Scientist: The target is a pyridoxamine 5'-phosphate oxidase N-terminal domain-containing protein from Desulfobacterales: MFLISHQLKDFISQIKPAMVATADKTGRPNVSPKGSLRVLDEHHLLFADLRSPITTNNLKENPYLSMIGFDPATRTGWRIWGKAVEITDSGGLYDRLRDEYAAKGKVNYAIKVLVEKGMIF

The starting antibody Fv is: VH: QVQLVQSGAEVKKPGSSVKVSCKASGGSISDNPVSWVRQAPGQGLEWMGWIYLGYDRTNYAQKFQGRVIITADESSNTAYMELNSLKSEDTAVYYCAKLRLIPLGTDPLVGSYVMDIWGQGTMVTVSS VL: DIVLTQTPLSLPVSLGDQASISCRSSQSLVFSDGDNLLHWYLQKPGQSPKLLIYKASNRASGVPDRFSGSGSGTDFTLKISRVEAEDLGVYFCSQPGVLLRYTFGAGTKLELK

Predicted starting complex, target first:
Amino acid sequence: MFLISHQLKDFISQIKPAMVATADKTGRPNVSPKGSLRVLDEHHLLFADLRSPITTNNLKENPYLSMIGFDPATRTGWRIWGKAVEITDSGGLYDRLRDEYAAKGKVNYAIKVLVEKGMIF
Amino acid sequence: QVQLVQSGAEVKKPGSSVKVSCKASGGSISDNPVSWVRQAPGQGLEWMGWIYLGYDRTNYAQKFQGRVIITADESSNTAYMELNSLKSEDTAVYYCAKLRLIPLGTDPLVGSYVMDIWGQGTMVTVSS
Amino acid sequence: DIVLTQTPLSLPVSLGDQASISCRSSQSLVFSDGDNLLHWYLQKPGQSPKLLIYKASNRASGVPDRFSGSGSGTDFTLKISRVEAEDLGVYFCSQPGVLLRYTFGAGTKLELK
Repeated sequence: MFLISHQLKDFISQIKPAMVATADKTGRPNVSPKGSLRVLDEHHLLFADLRSPITTNNLKENPYLSMIGFDPATRTGWRIWGKAVEITDSGGLYDRLRDEYAAKGKVNYAIKVLVEKGMIF
Repeated sequence: QVQLVQSGAEVKKPGSSVKVSCKASGGSISDNPVSWVRQAPGQGLEWMGWIYLGYDRTNYAQKFQGRVIITADESSNTAYMELNSLKSEDTAVYYCAKLRLIPLGTDPLVGSYVMDIWGQGTMVTVSS
Repeated sequence: DIVLTQTPLSLPVSLGDQASISCRSSQSLVFSDGDNLLHWYLQKPGQSPKLLIYKASNRASGVPDRFSGSGSGTDFTLKISRVEAEDLGVYFCSQPGVLLRYTFGAGTKLELK
């Protein structure tokens, strides 16, 4: 099981937004920015779906995703590969995101990601 | 060839501010990050922050956040570091350093930076 | 932040000796292409630091081949095959942090016995 190092956590937390890649079951890709991404624990990330119906619909039928963050000034970034393991509209994780983003709009889902591989560059 | 020349030594009282200059010649102050590093007498090196004028970006070490202001002026080809609310613990030699990109892998857009060209240092003494 | 621990802090030598300086990182410094982002600087007495080794093992321009860097992951070594008087000074290891928030080791002073 992949462990998110302290350094990778710092890169993910400080280099925003994350660009999240998903695909439907036929492999048609989608990429969208996620400003809500955070490291949840040593194996998981969490982000909110506010206006990302393609991302969420893809993950419901194909849970695999990839993410990248890149800072062009410092020429460094991070990448992860993983899968959505929870897509929920209730419960503690959802409630926290809903409350955090209440001023920005309706949170449709909390999406928990198991990280399978990650690197910094 | 690029050179960085810093302003002269300063003696300051606690609670005051200091502004150290770093003038580039033979190259631009704006085309790579310029970092500020200090060294207290007999001690190691401590990173304070950088400016990348070409991206209009700055970044500061947590320890100095709120006390340090790093700026640059492209027309004079000069970077500046201002440290406010000085304490005796701020007595140090202050260096500027121009970073140079070193490549990682085969993508020319991806890399990291080393502190390649250093200024001569500016001694700032804060009397208690 | 990543902590870099250098040993020894003081290394007394005679001219002509081999010298070895260690730098250990609290986290792996390996990036995606296998590069180790650990750099070495030398500060000679009364001078500014100068880049000596970058990416663990690459000598900077003008650095004599008696200097060599090695190691990967968390453990790194700088070796001098035959110390000359011009090699005396303080050696610092360094790594770029997130968004170039650099950290340095405490330094190793190479000095005459």

Where does it sit?

Colleague: It covers a target helix from His6 to Gln14, neighbouring Ile15, a strand-loop-strand stretch from Phe70 to Thr76, and the strand from Met119 to Phe121. Structures and outcomes alike are computed predictions, with nothing measured in a lab. Antibody residues are marked HC (heavy chain) or LC (light chain) and numbered sequentially along each chain; unmarked residues are the target's. The parent is the best design so far.

Scientist: The first candidate combines HC R57K and LC V98I. HC Arg57 forms a salt bridge with Asp71, and LC Val98 rests against Asp10, Phe11 and Gln14. What happens?

Colleague: It ranks lower than the parent. The complex cannot be placed reliably, so the new contacts are unknown. Both edits are conservative, but either might disturb a close fit.

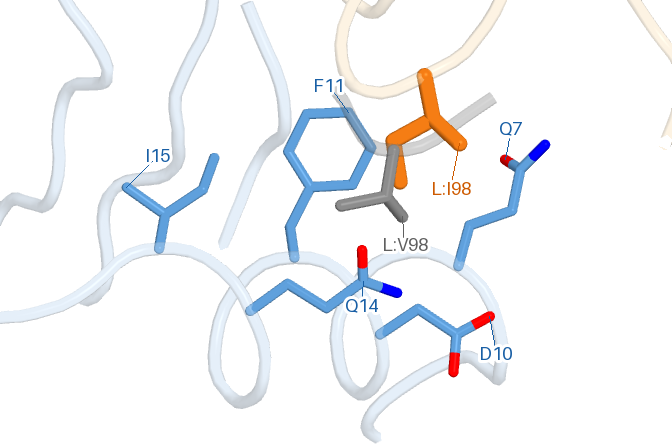
LC V98I near Gln7, Asp10, Phe11, Gln14 and Ile15, with the old side chain gray, the new one orange and target residues blue. Each close-up shows one of several predicted models, with close polar atoms joined by dashes; the text counts only contacts that most of the models share.

Scientist: What about HC L109A with LC S32A? HC Leu109 grazes Phe70 and Arg75, while LC Ser32 touches Phe121 and shares a backbone hydrogen bond with Ile120.

Colleague: Predicted affinity rises, making this the parent. HC Ala109 stays peripheral; LC Ala32 keeps the backbone bond and meets Met119. A nonpolar methyl may suit that hydrophobic strand, though neither edit is isolated.

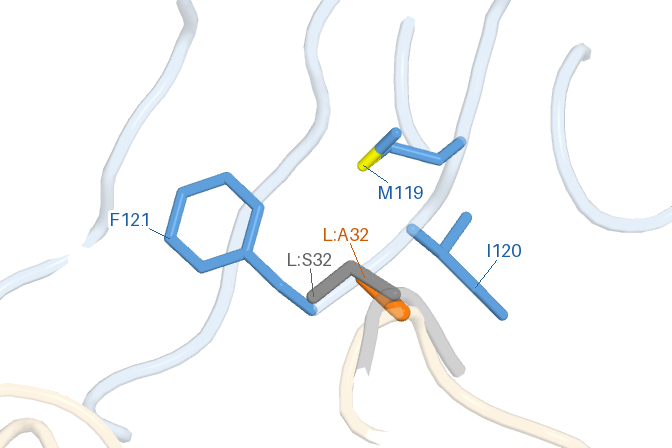
LC S32A beside Met119, Ile120 and Phe121.

Scientist: And LC F31E with LC A32I? LC Phe31 lies against Phe11, Ile120 and Phe121, and LC Ala32 has those strand contacts.

Colleague: The pair scores below the parent. LC Ile32 keeps its backbone bond and reaches Arg79, Met119 and Phe121, but LC Glu31 only brushes Ile120 and Phe121. Putting a charge on this hydrophobic patch is a plausible cause.

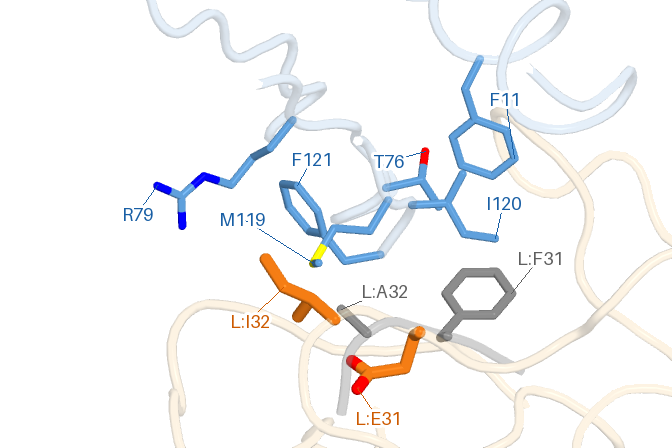
LC F31E and LC A32I with Phe11, Thr76, Arg79 and Met119 to Phe121.

Scientist: HC Tyr113 touches Thr74 and hydrogen-bonds to the Ala73 backbone. How does HC Y113F fare?

Colleague: It ranks higher and is carried forward. HC Phe113 loses the hydrogen bond but stays on Thr74. Perhaps the bond never repaid the cost of taking the hydroxyl out of water.

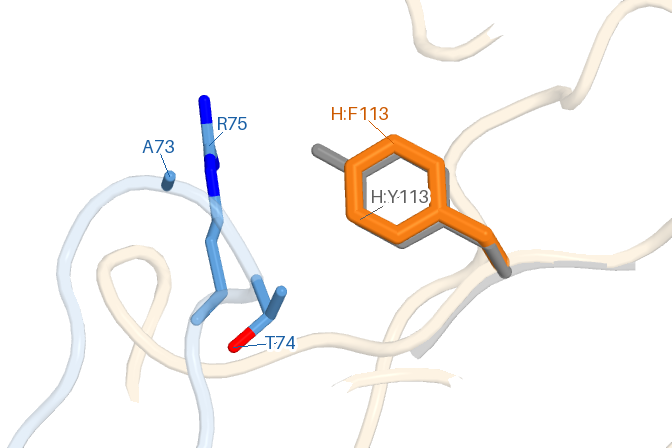
HC Y113F beside Ala73, Thr74 and Arg75.

Scientist: What of HC Y55K, where the tyrosine covers Pro72 and Ala73?

Colleague: Predicted affinity is about the same, so the parent stays. HC Lys55 loses Pro72 but holds Ala73, which HC Arg57 now also touches. A ring seems optional here.

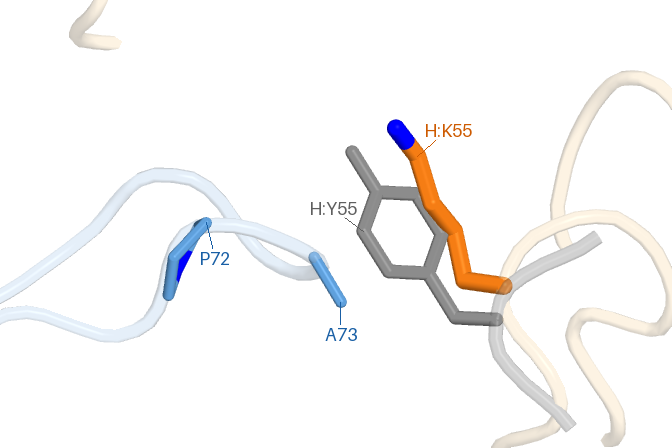
HC Y55K beside Pro72 and Ala73.

Scientist: Suppose LC F31Y, at the ring contacting Phe11, Ile120 and Phe121?

Colleague: That is expected to enhance affinity, and it becomes the parent. LC Tyr31 keeps the same partners, while LC Gln27 loses a hydrogen bond to the Gln7 backbone. The contacts don't explain the gain.

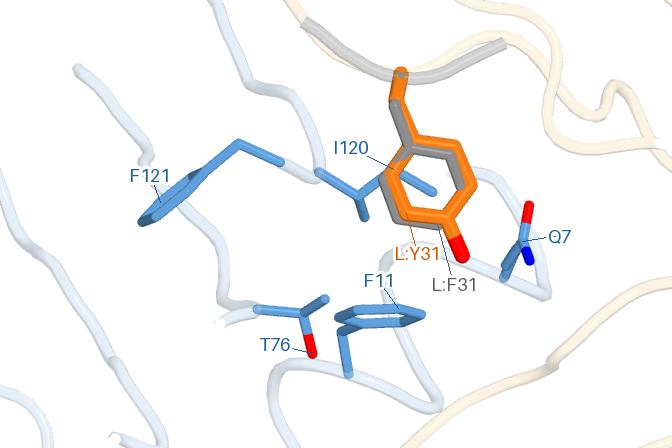
LC F31Y among Gln7, Phe11, Thr76, Ile120 and Phe121.

Scientist: HC Ala109 hardly reaches Phe70 and Arg75. What does HC A109M do?

Colleague: It scores level with the parent and is not kept. Methionine makes the same faint contacts as alanine and leucine, suggesting that size matters little here.

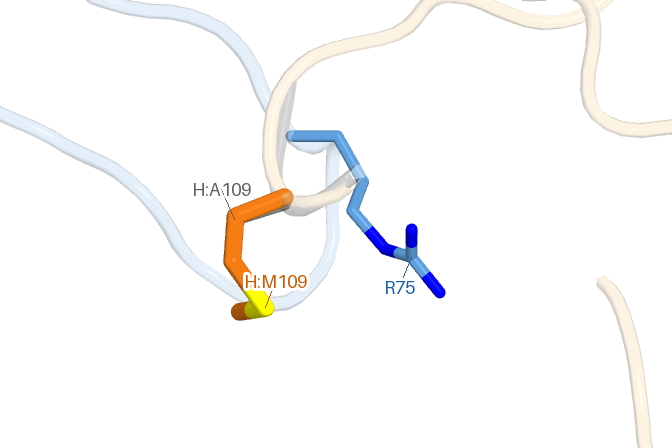
HC A109M near Arg75.

Scientist: And HC G111E? That glycine makes a backbone-to-backbone hydrogen bond with Arg75.

Colleague: Predicted affinity falls. HC Glu111 forms a salt bridge with Arg75, but the backbone bond goes, as does one from HC Pro108 to Arg75. Contacts gained elsewhere, including HC Leu104 on Phe121, don't compensate. Glycine probably permits a loop shape that a side chain disrupts.

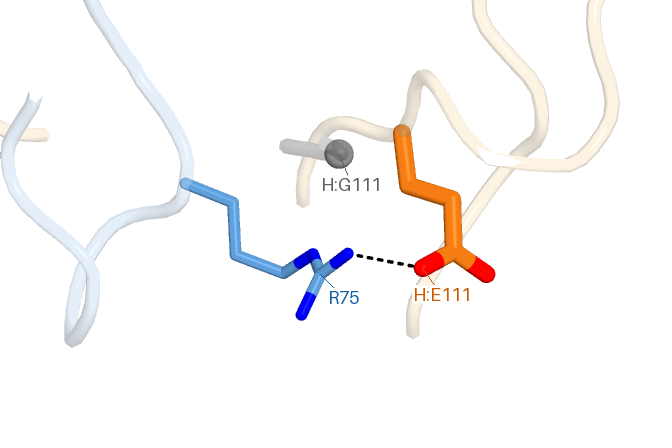
HC G111E beside Arg75.

Scientist: Take HC F113N with LC L99N. HC Phe113 currently lies on Thr74 and Arg75, and LC Leu99 on Gln14, Ile15 and Asp71.

Colleague: This candidate ranks far lower, and no trustworthy binding arrangement emerges. Two small polar side chains probably cannot replace the hydrophobic packing, though their shares of the loss are unknown.

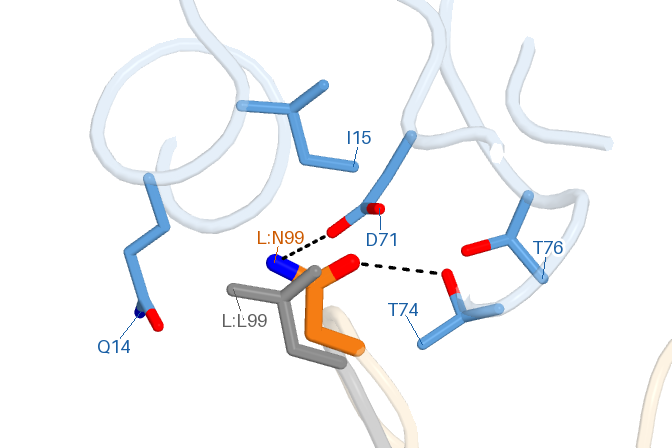
LC L99N with Gln14, Ile15, Asp71, Thr74 and Thr76.

Scientist: How about HC L104P with HC F113W? HC Leu104 skims Phe121, and HC Phe113 again starts on Thr74 and Arg75.

Colleague: Together they are expected to reduce affinity. HC Pro104 has no lasting contact, and HC Trp113 hydrogen-bonds to the Thr74 backbone. HC Gly105 bonds to Arg75 and HC Pro108 meets Phe70, but the Arg75 bonds from HC Pro108 and HC Gly111 vanish, and HC Val110 leaves Phe121. Either the rigid proline or the larger ring could be reshaping this loop, CDR-H3.

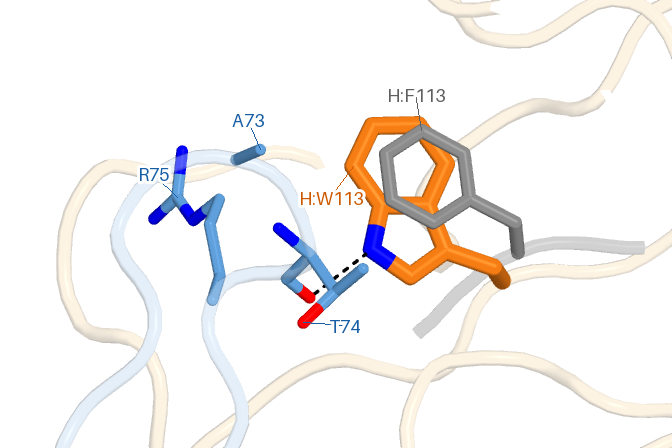
HC F113W beside Ala73, Thr74 and Arg75.

Scientist: What follows from HC G111Q with LC Y31W? The glycine bonds to the Arg75 backbone; the tyrosine contacts Phe11, Ile120 and Phe121.

Colleague: Predicted affinity is much lower. LC Trp31 keeps those partners and adds Thr76. HC Gln111 hydrogen-bonds to Arg75, but the backbone pairing is gone, along with the HC Pro108 bond and HC Val110's contact with Phe121. That echoes HC G111E, although the bulkier tryptophan may contribute.

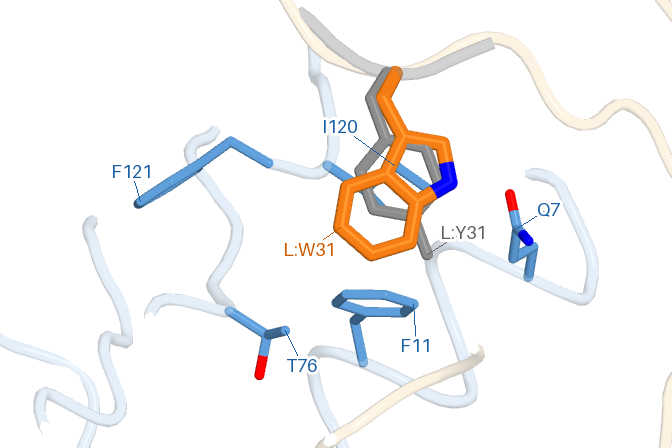
LC Y31W among Gln7, Phe11, Thr76, Ile120 and Phe121.

Scientist: HC Tyr52 leans on Ala73. What about HC Y52T?

Colleague: It scores far below the parent. HC Thr52 scarcely reaches Ala73, while LC Val98 loses Ile15 and LC Leu99 loses Gln14. The large ring may brace the antibody's position across the site.

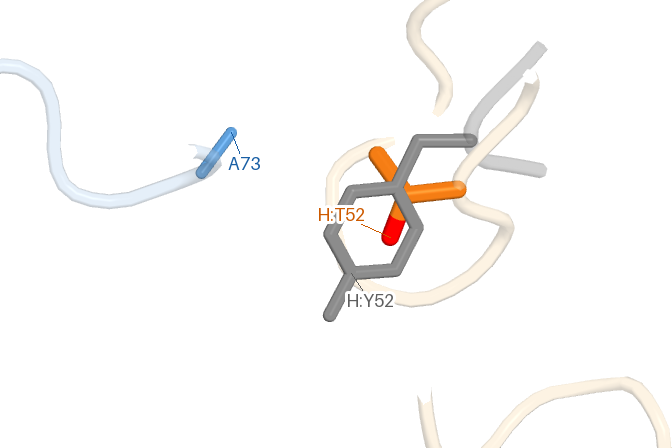
HC Y52T beside Ala73.

Scientist: And LC V30E with LC D35E? LC Val30 just brushes Ile120, and LC Asp35 has no consistent target contact.

Colleague: Predicted affinity is higher, and both edits join the parent. Neither glutamate gains a contact; elsewhere, HC Leu104 settles on Phe121 and LC Val98 leaves Ile15. An indirect effect on loop shape or charge is possible, but the contacts give no clear reason.

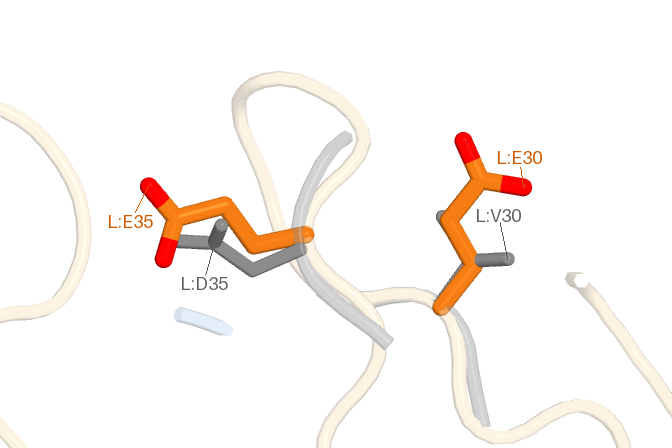
LC V30E and LC D35E, with no target residue close enough to draw.

Scientist: Consider LC Q27T with LC Y31N. LC Gln27 currently touches His6 and Gln7 and bonds to the Gln7 backbone; LC Tyr31 covers Phe11, Ile120 and Phe121.

Colleague: Predicted affinity falls sharply. LC Thr27 retains only packing on Gln7, and LC Asn31 merely grazes Ile120. HC Leu104 and LC Ala32 also leave Phe121, the latter for Met119. Uncovering the hydrophobic patch probably hurts, as suspected with LC Glu31, but the shorter LC Thr27 may matter too.

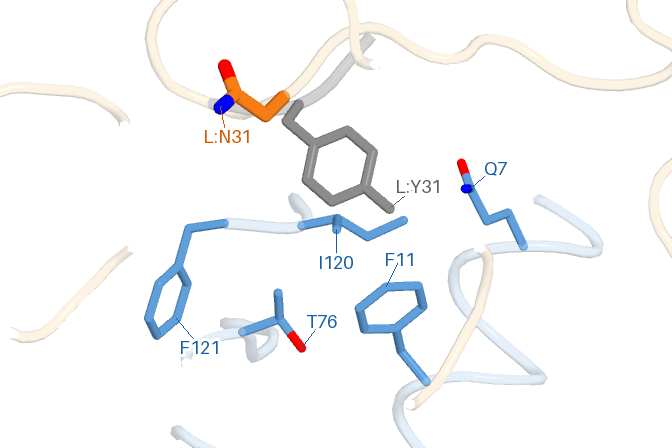
LC Y31N with Gln7, Phe11, Thr76, Ile120 and Phe121.

Scientist: What about HC T106E with LC Y31F? HC Thr106 makes no persistent contact, and LC Tyr31 has its usual partners.

Colleague: The candidate ranks much lower. HC Glu106 stays off the target, LC Phe31 keeps the tyrosine's partners, and HC Phe113 picks up Arg75, so contacts don't account for the drop. The earlier preference for tyrosine may explain part of it, but the added charge cannot be excluded.

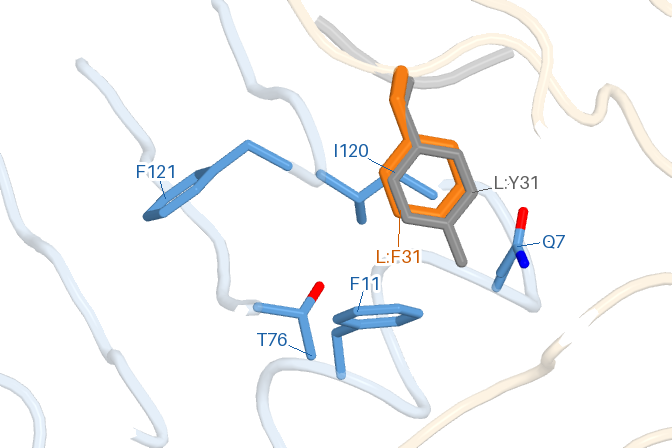
LC Y31F among Gln7, Phe11, Thr76, Ile120 and Phe121.

Scientist: LC Gln95 lightly touches Gln7. How does LC Q95T compare?

Colleague: It ranks about even, leaving the parent in place. LC Thr95 loses that contact, LC Ser28 gains a backbone bond to Gln7, LC Val98 regains Ile15, and HC Leu104 leaves Phe121. The glutamine seems to contribute little.

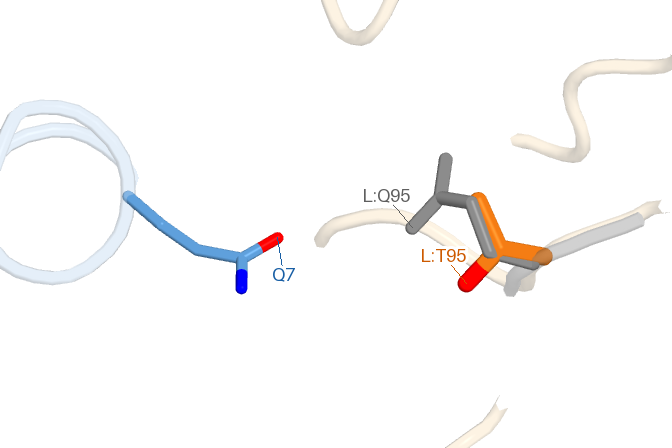
LC Q95T near Gln7.

Scientist: Which design is best overall?

Colleague: The one carrying HC L109A and Y113F with LC V30E, F31Y, S32A and D35E. It ranks far higher than the start, and its interface is predicted with confidence: VH: QVQLVQSGAEVKKPGSSVKVSCKASGGSISDNPVSWVRQAPGQGLEWMGWIYLGYDRTNYAQKFQGRVIITADESSNTAYMELNSLKSEDTAVYYCAKLRLIPLGTDPAVGSFVMDIWGQGTMVTVSS VL: DIVLTQTPLSLPVSLGDQASISCRSSQSLEYADGENLLHWYLQKPGQSPKLLIYKASNRASGVPDRFSGSGSGTDFTLKISRVEAEDLGVYFCSQPGVLLRYTFGAGTKLELK

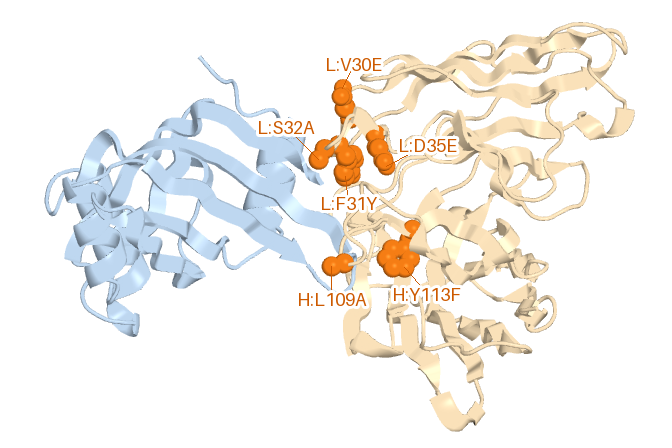
The final complex, target pale blue and binder pale orange, with side chains that differ from the start as orange spheres.

Scientist: So what does this target want from a binder?

Colleague: The predictions favor aromatic packing supported by backbone hydrogen bonds. Phe11, Ile120 and Phe121 suit a ring at LC position 31, preferably tyrosine, with LC Ala32 alongside, bonded to Ile120. Ala73 and Thr74 suit HC Tyr52 and HC Phe113, with HC Trp50 also on Thr74. At Arg75, the backbone bond from HC Gly111 is preferred to a salt bridge there.

On evidence from paired edits only, they also favor keeping HC Arg57 on Asp71, LC Gln27, Val98 and Leu99 along the helix, and the glutamates at LC positions 30 and 35. HC positions 55 and 109 and LC position 95 appear tolerant. The things to avoid are a side chain at HC position 111, a small residue at HC position 52, and probably small polar or charged replacements at LC positions 31 and 99 or HC position 113.